Scientist: The target is a DUF3240 domain-containing protein from the Rhizobium/Agrobacterium group: MTHLIEILLPVTETFGQAVLGDIRSELTHRFGGVTLHVNAPAEGLWKDGREVETDSIVVVEVMTDEIDRGWWANYRKALEQRFSQEEIVIRASQVERL

The starting binder is a nanobody: EVQLVESGGGLVQAGGFLRLSCELRGSILSGYYMAWFRQAPGKEREFVAGMGKTIEYAEFVKGRFTISRDNAKSTVYLQMSSLKPEDTAIYFCARAFMPDPSNPEDWFLYWGRGTQVTVSS

The predicted pose of the binder on its target:
Amino acid sequence: MTHLIEILLPVTETFGQAVLGDIRSELTHRFGGVTLHVNAPAEGLWKDGREVETDSIVVVEVMTDEIDRGWWANYRKALEQRFSQEEIVIRASQVERL
Amino acid sequence: EVQLVESGGGLVQAGGFLRLSCELRGSILSGYYMAWFRQAPGKEREFVAGMGKTIEYAEFVKGRFTISRDNAKSTVYLQMSSLKPEDTAIYFCARAFMPDPSNPEDWFLYWGRGTQVTVSS
């Protein structure tokens, strides 16, 4: 079964670009490939003229046939330290590779 | 660009002391496993010491070397004492992409150029 792993990284003003480069290199080495998407800021949601801003999010994608949960738990903790975040979201979904 | 720059090597007599430094430029140390390797002429590169959540030493260290880091200065150290002629080698700093690698050299994507340590009898 193929899984799509998504790592949601909030945009930061410090060390973000070098750390993103590190993540690209690390995941490419382990999984053979990685895709980074910068989600465009969500267009404002208006209710009576109000705007709602969202942070920019970089989504890092990896496809893998197998999930080593111990490895991912350790990697998530490392990312939390690198980004100085209390919580980094990593999620998995099942996909069919065509 | 991520760079690792070693310094502090040199010529020292047996029983002597050296402190090696490894400055990381273009990135951070927090959240990364850092290690020292060495390579003597005609031998394979070998693990010396590593530091992430835990600290690990090769068996041949036998308490003579201490790894440490200063995240604010982006610098990793190897304090070497009771040096022996067998410690003569080029010492390399490396950064792993895993917080706790299981040991293989191929888990280290970034390497310094190395610093020469020569221990005379």

How does it sit?

Colleague: All structures and binding outcomes here come from computation, not measurement. Numbering is sequential along each chain, rather than by an antibody scheme.

The nanobody lies against a helical face of the target. In CDR1, S27 and Y32 hydrogen bond to target D22, and Y32 also rests against D22 and R82. Target R82 makes hydrogen bonds with Y32 and the G31 backbone, while binder I28 lies on target F15 and V19.

In CDR3, R95 forms a salt bridge with target D22. Binder F97 covers target E26, H29 and R30, L109 meets S25, E26 and H29, and M98 leans on W71. The backbone of binder D106 hydrogen bonds to H29.

Scientist: Is the I55T variant, in CDR2, a better binder than the starting design?

Colleague: No, they are predicted to be on par. Neither isoleucine nor threonine keeps a steady hold on the target, so making this side chain smaller and more polar probably changes little at the interface. The starting design remains the running best.

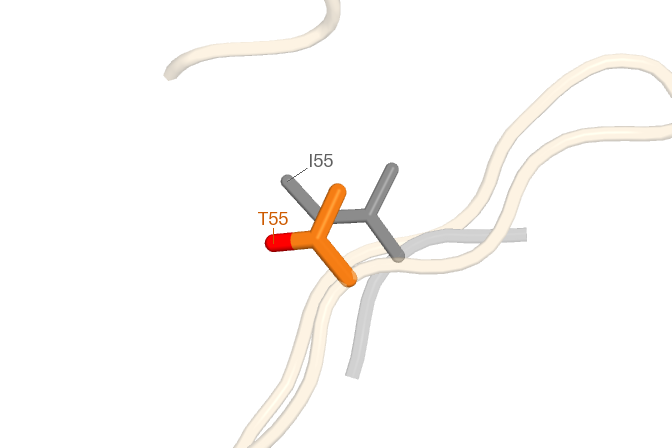
The I55T swap, with no target residue close enough to draw; close-ups show old side chains in gray, new ones in orange and target residues in blue. Each close-up shows one of several predicted models, with close polar atoms joined by dashes; a bond that most other predictions lack is treated as absent in the text.

Scientist: Would K53S, also in CDR2, count as an affinity-maturing swap?

Colleague: Yes, it is predicted to mature affinity. The lysine only grazes target N74 and K77, and the serine has no steady contact in this variant, but binder P99 now settles against target Y75. Removing a long, positive side chain near K77 may ease repulsion and let CDR3 seat better. K53S joins the running best.

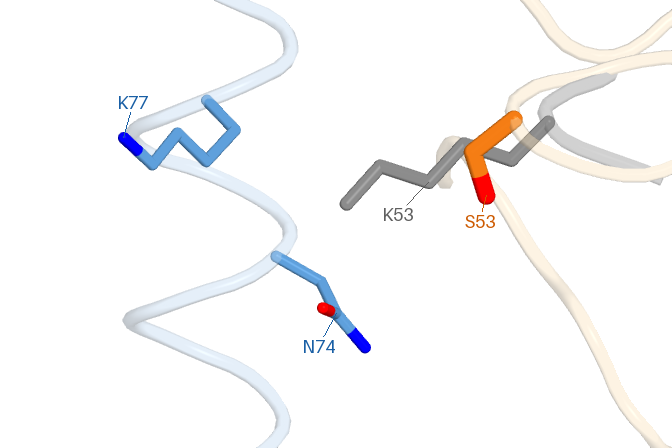
The K53S swap beside target N74 and K77.

Scientist: Should I expect M98G and W107D together, both in CDR3, to boost binding?

Colleague: Yes, a boost is predicted. Both old side chains lean on target W71. Afterward, G98 just brushes target E26, and D107 hydrogen bonds to target H29. Binder P99 takes over the contact with W71, and F97 gains target S25, while L109 loses H29.

Shedding two bulky groups may let the proline reach the tryptophan's flat ring, with aspartate providing a polar partner for the histidine. Neither swap can be credited alone, and both are carried forward.

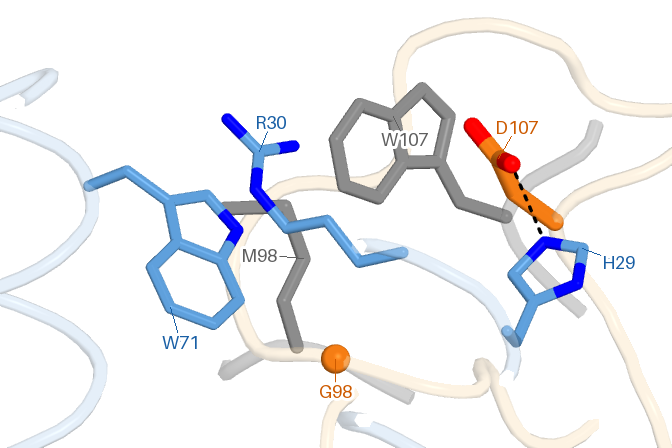
The M98G and W107D swaps with target H29, R30 and W71.

Scientist: Does combining G31N in CDR1 with F97A in CDR3 leave affinity intact?

Colleague: No, predicted affinity drops sharply, and the variant finds no convincing placement. In the running best, the G31 backbone hydrogen bonds to target Q81 and R82, while F97 covers target S25, E26 and H29. Asparagine could crowd the first site, and alanine could leave a gap at the second. Either or both may be responsible, and neither is kept.

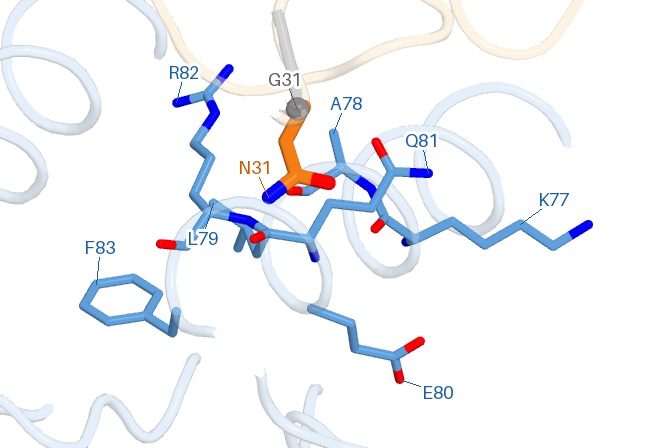
G31N, with the variant laid onto the earlier design's pose, near target residues K77 through F83.

Scientist: Is Y32R, in CDR1, predicted to strengthen or weaken binding?

Colleague: To weaken it greatly, with no dependable binding pose. Tyrosine hydrogen bonds to target D22 and lies against both D22 and R82. Arginine might seem a natural partner for the aspartate, but binder R95 already pairs with it, and target R82 is close by. Losing the ring while adding another positive charge plausibly upsets that arrangement. Y32 stays.

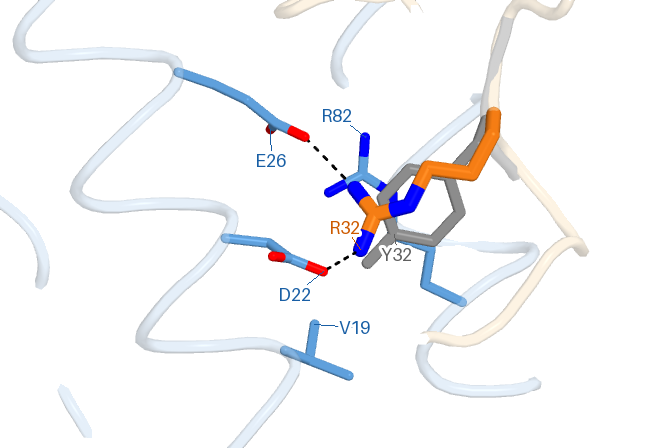
The Y32R swap among target V19, D22, E26 and R82.

Scientist: Does Y32A make a better binder than the running best?

Colleague: No, it is predicted to be a poorer one. Alanine keeps none of the tyrosine's steady contacts. Binder G31 also loses its backbone bonds to target Q81 and R82, and D107 loses its bond to H29. Binder S27 picks up target D22, and I28 picks up A18 and V19, but these apparently do not compensate. The tyrosine seems to help position its neighbors, and it is retained.

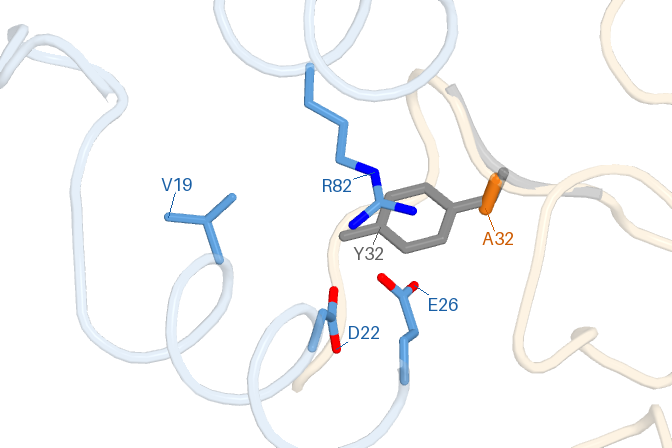
The Y32A swap with target V19, D22, E26 and R82.

Scientist: Would F97L, in CDR3, mature affinity?

Colleague: Yes, by the predictions it does. Leucine covers the same target residues as phenylalanine: S25, E26 and H29. The contacts therefore don't explain the gain, though a smaller, branched hydrophobic group may fit this helical surface more comfortably than a flat ring. L97 goes into the running best.

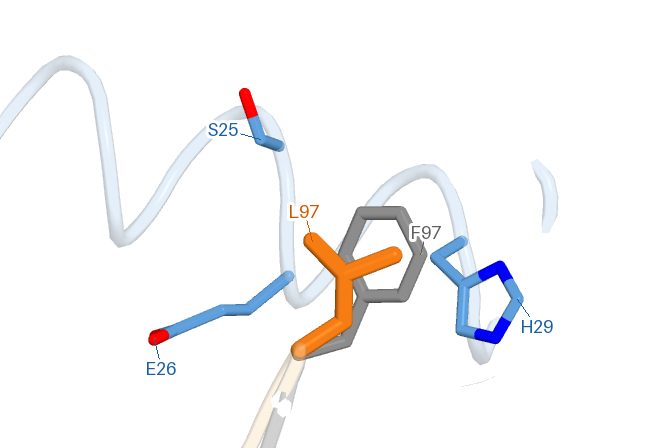
The F97L swap against target S25, E26 and H29.

Scientist: Should I expect a boost from S30G, in CDR1?

Colleague: No, expect a decline. Serine and glycine both only skim target Q81 and R82, but over in CDR3, L97 loses its contact with target S25. Glycine allows more backbone freedom, so it might loosen CDR1 and shift how the binder sits. The serine stays.

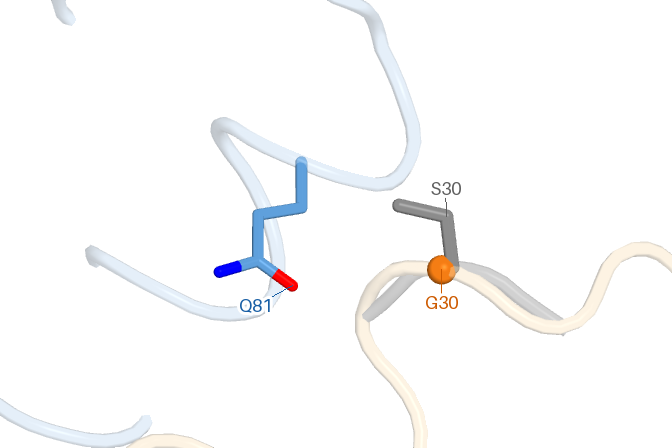
The S30G swap near target Q81.

Scientist: Do G31N and Y32R together leave affinity intact?

Colleague: No, predicted affinity falls steeply, and no reliable pose emerges. These swaps alter adjacent CDR1 anchors: the G31 backbone that bonds to target Q81 and R82, and the tyrosine that engages D22 and R82. Y32R does comparable damage alone, so this says little about asparagine except that it offers no rescue. The running best is unchanged.

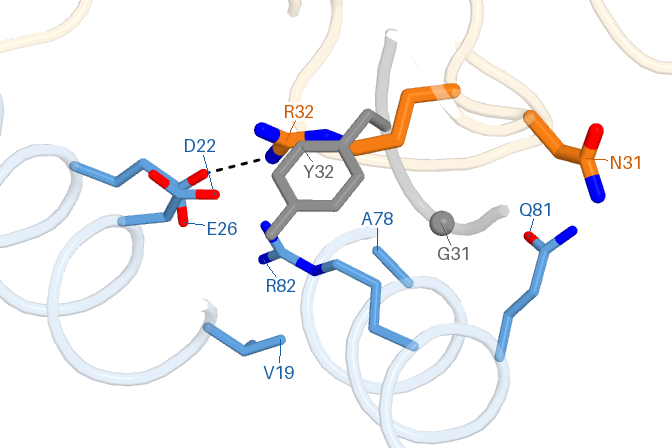
The G31N and Y32R swaps with target V19, D22, E26, A78, Q81 and R82.

Scientist: Is G98Y, in CDR3, predicted to strengthen or weaken binding?

Colleague: To weaken it by a wide margin. Where glycine scarcely reaches target E26, tyrosine hydrogen bonds to H29 and presses on R30 and W71. Binder I28 also gains target V19, P99 gains A78, and D100 bonds to N74.

However, P99 loses its packing against W71 and N74, and L97 loses S25. The large ring seems to displace its neighbors, so new contacts can come at the expense of better ones. G98 is kept.

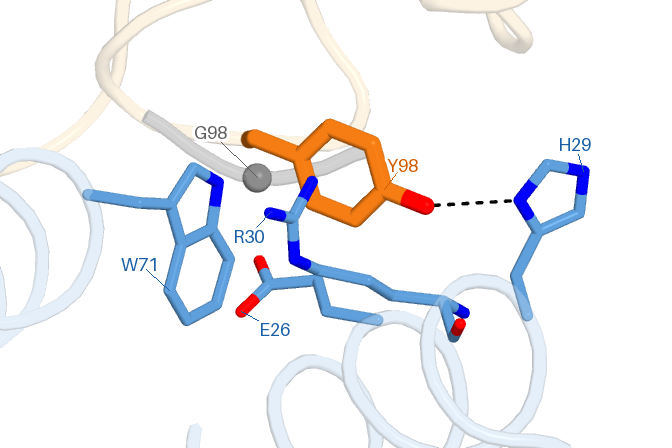
The G98Y swap with target E26, H29, R30 and W71.

Scientist: Is the P99R variant, next along CDR3, a better binder?

Colleague: No, it is predicted to be far poorer, without a credible pose. Proline nestles against target W71, N74 and Y75. Its compact ring suits aromatic surfaces and also restrains the loop's backbone. A long, flexible, charged arginine probably sacrifices both fit and shape, so P99 remains.

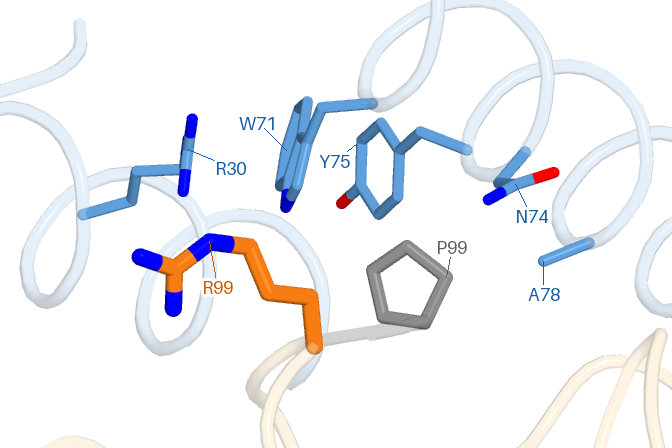
P99R, with the variant laid onto the earlier design's pose, near target R30, W71, N74, Y75 and A78.

Scientist: Would Y32Q be an affinity-maturing swap?

Colleague: No, it severely erodes predicted affinity, and the binder's placement becomes uncertain. Glutamine could in principle hydrogen bond to target D22, but it lacks the rigid ring that tyrosine lays against D22 and R82. Since it is neutral, positive charge alone cannot explain the losses at this position. The missing ring is the likelier common cause, though that leaves open why alanine fares less badly. Y32 stays.

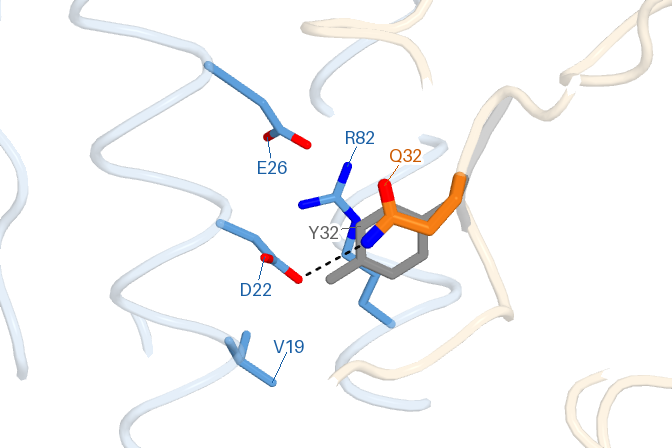
The Y32Q swap among target V19, D22, E26 and R82.

Scientist: Should I expect L109D, in CDR3, to boost binding?

Colleague: Yes, a boost is expected. Although L109 touches the target in the starting design, it has no steady contact in the running best, and neither does aspartate. The contacts offer no explanation. Replacing an idle hydrophobic group with a charged one might favor the loop's bound shape, but that is conjecture. D109 is carried forward.

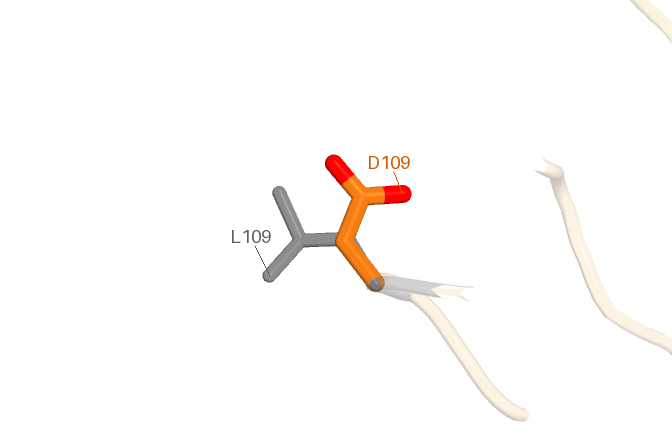
The L109D swap, with no target residue close enough to draw.

Scientist: Does P104A, also in CDR3, leave affinity intact?

Colleague: Yes, predicted affinity is essentially intact. Neither residue makes lasting contact with the target. The backbone bond from binder D106 to target H29 disappears, apparently at little cost. This proline seems much less important than P99, but with no gain from the swap, the running best keeps it.

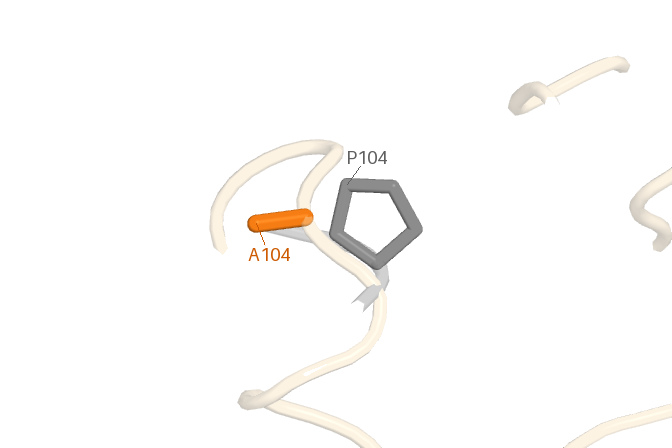
The P104A swap, with no target residue near enough to show.

Scientist: Is Y32W predicted to strengthen or weaken binding?

Colleague: To weaken it. Tryptophan still lies against target D22 and R82 and extends to E26, which also gains a bond to the binder's G98 backbone. But the hydrogen bond from position 32 to D22 is gone. An aromatic ring seems to preserve the pose, while tyrosine's size and hydroxyl suit the site better. Y32 is retained.

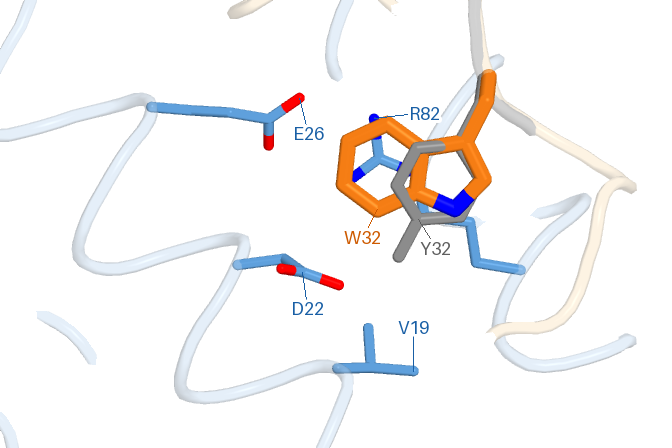
The Y32W swap with target V19, D22, E26 and R82.

Scientist: Does I28Q, in CDR1, give a better binder than the running best?

Colleague: No, it is predicted to be a much poorer one. Isoleucine now rests on target R82, whereas glutamine holds no steady contact. The hydrocarbon stretch of an arginine can make a good partner for a hydrophobic side chain, and isoleucine may also support CDR1's shape. The swap is dropped.

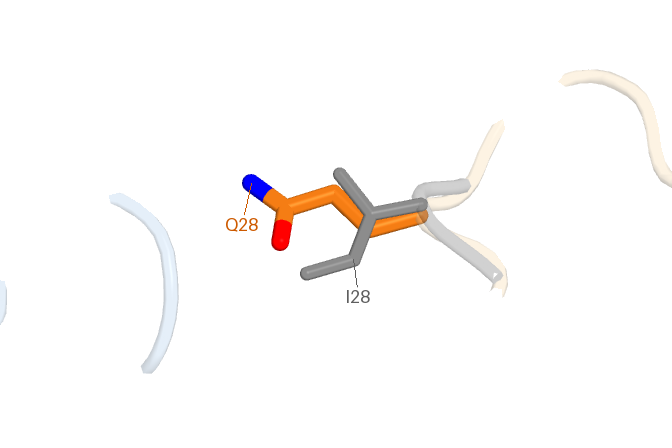
The I28Q swap, with the old binder laid onto the new pose and no target residue close enough to draw.

Scientist: Which design is best overall?

Colleague: The one carrying K53S, F97L, M98G, W107D and L109D: EVQLVESGGGLVQAGGFLRLSCELRGSILSGYYMAWFRQAPGKEREFVAGMGSTIEYAEFVKGRFTISRDNAKSTVYLQMSSLKPEDTAIYFCARALGPDPSNPEDDFDYWGRGTQVTVSS

It is predicted to bind far better than the start, with a confidently modelled interface.

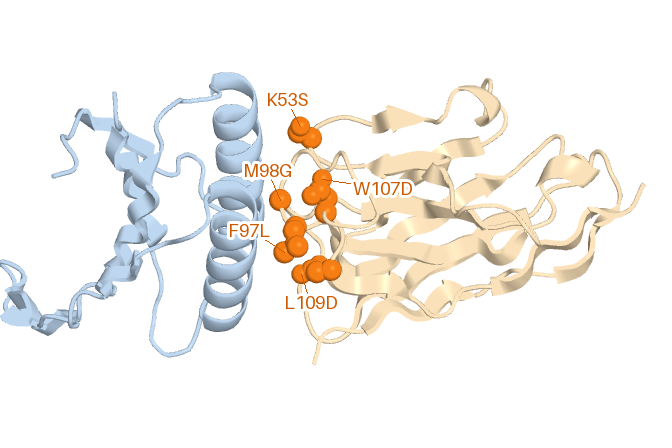
The whole final complex, with the target in pale blue, the binder in pale orange and side chains that differ from the start as orange spheres.

Scientist: So what does this target want from a binder?

Colleague: Around target D22, Q81 and R82, the predictions favor tyrosine at binder position 32 for its ring and hydroxyl, and hydrophobic I28 against R82. The G31 backbone bonds to Q81 and R82, and R95 pairs with D22, though neither is varied alone.

On target S25, E26 and H29, they favor leucine at 97, with D107 and the D106 backbone bonding to H29. On W71, N74 and Y75, they favor compact P99, with a small neighbor at 98. In the final design, binder S53 and D100 also hydrogen bond to N74. Away from direct contact, aspartate is preferred over leucine at 109.

The predictions argue against replacing Y32, putting glutamine at 28 or glycine at 30, crowding 98 with tyrosine, or trading P99 for arginine.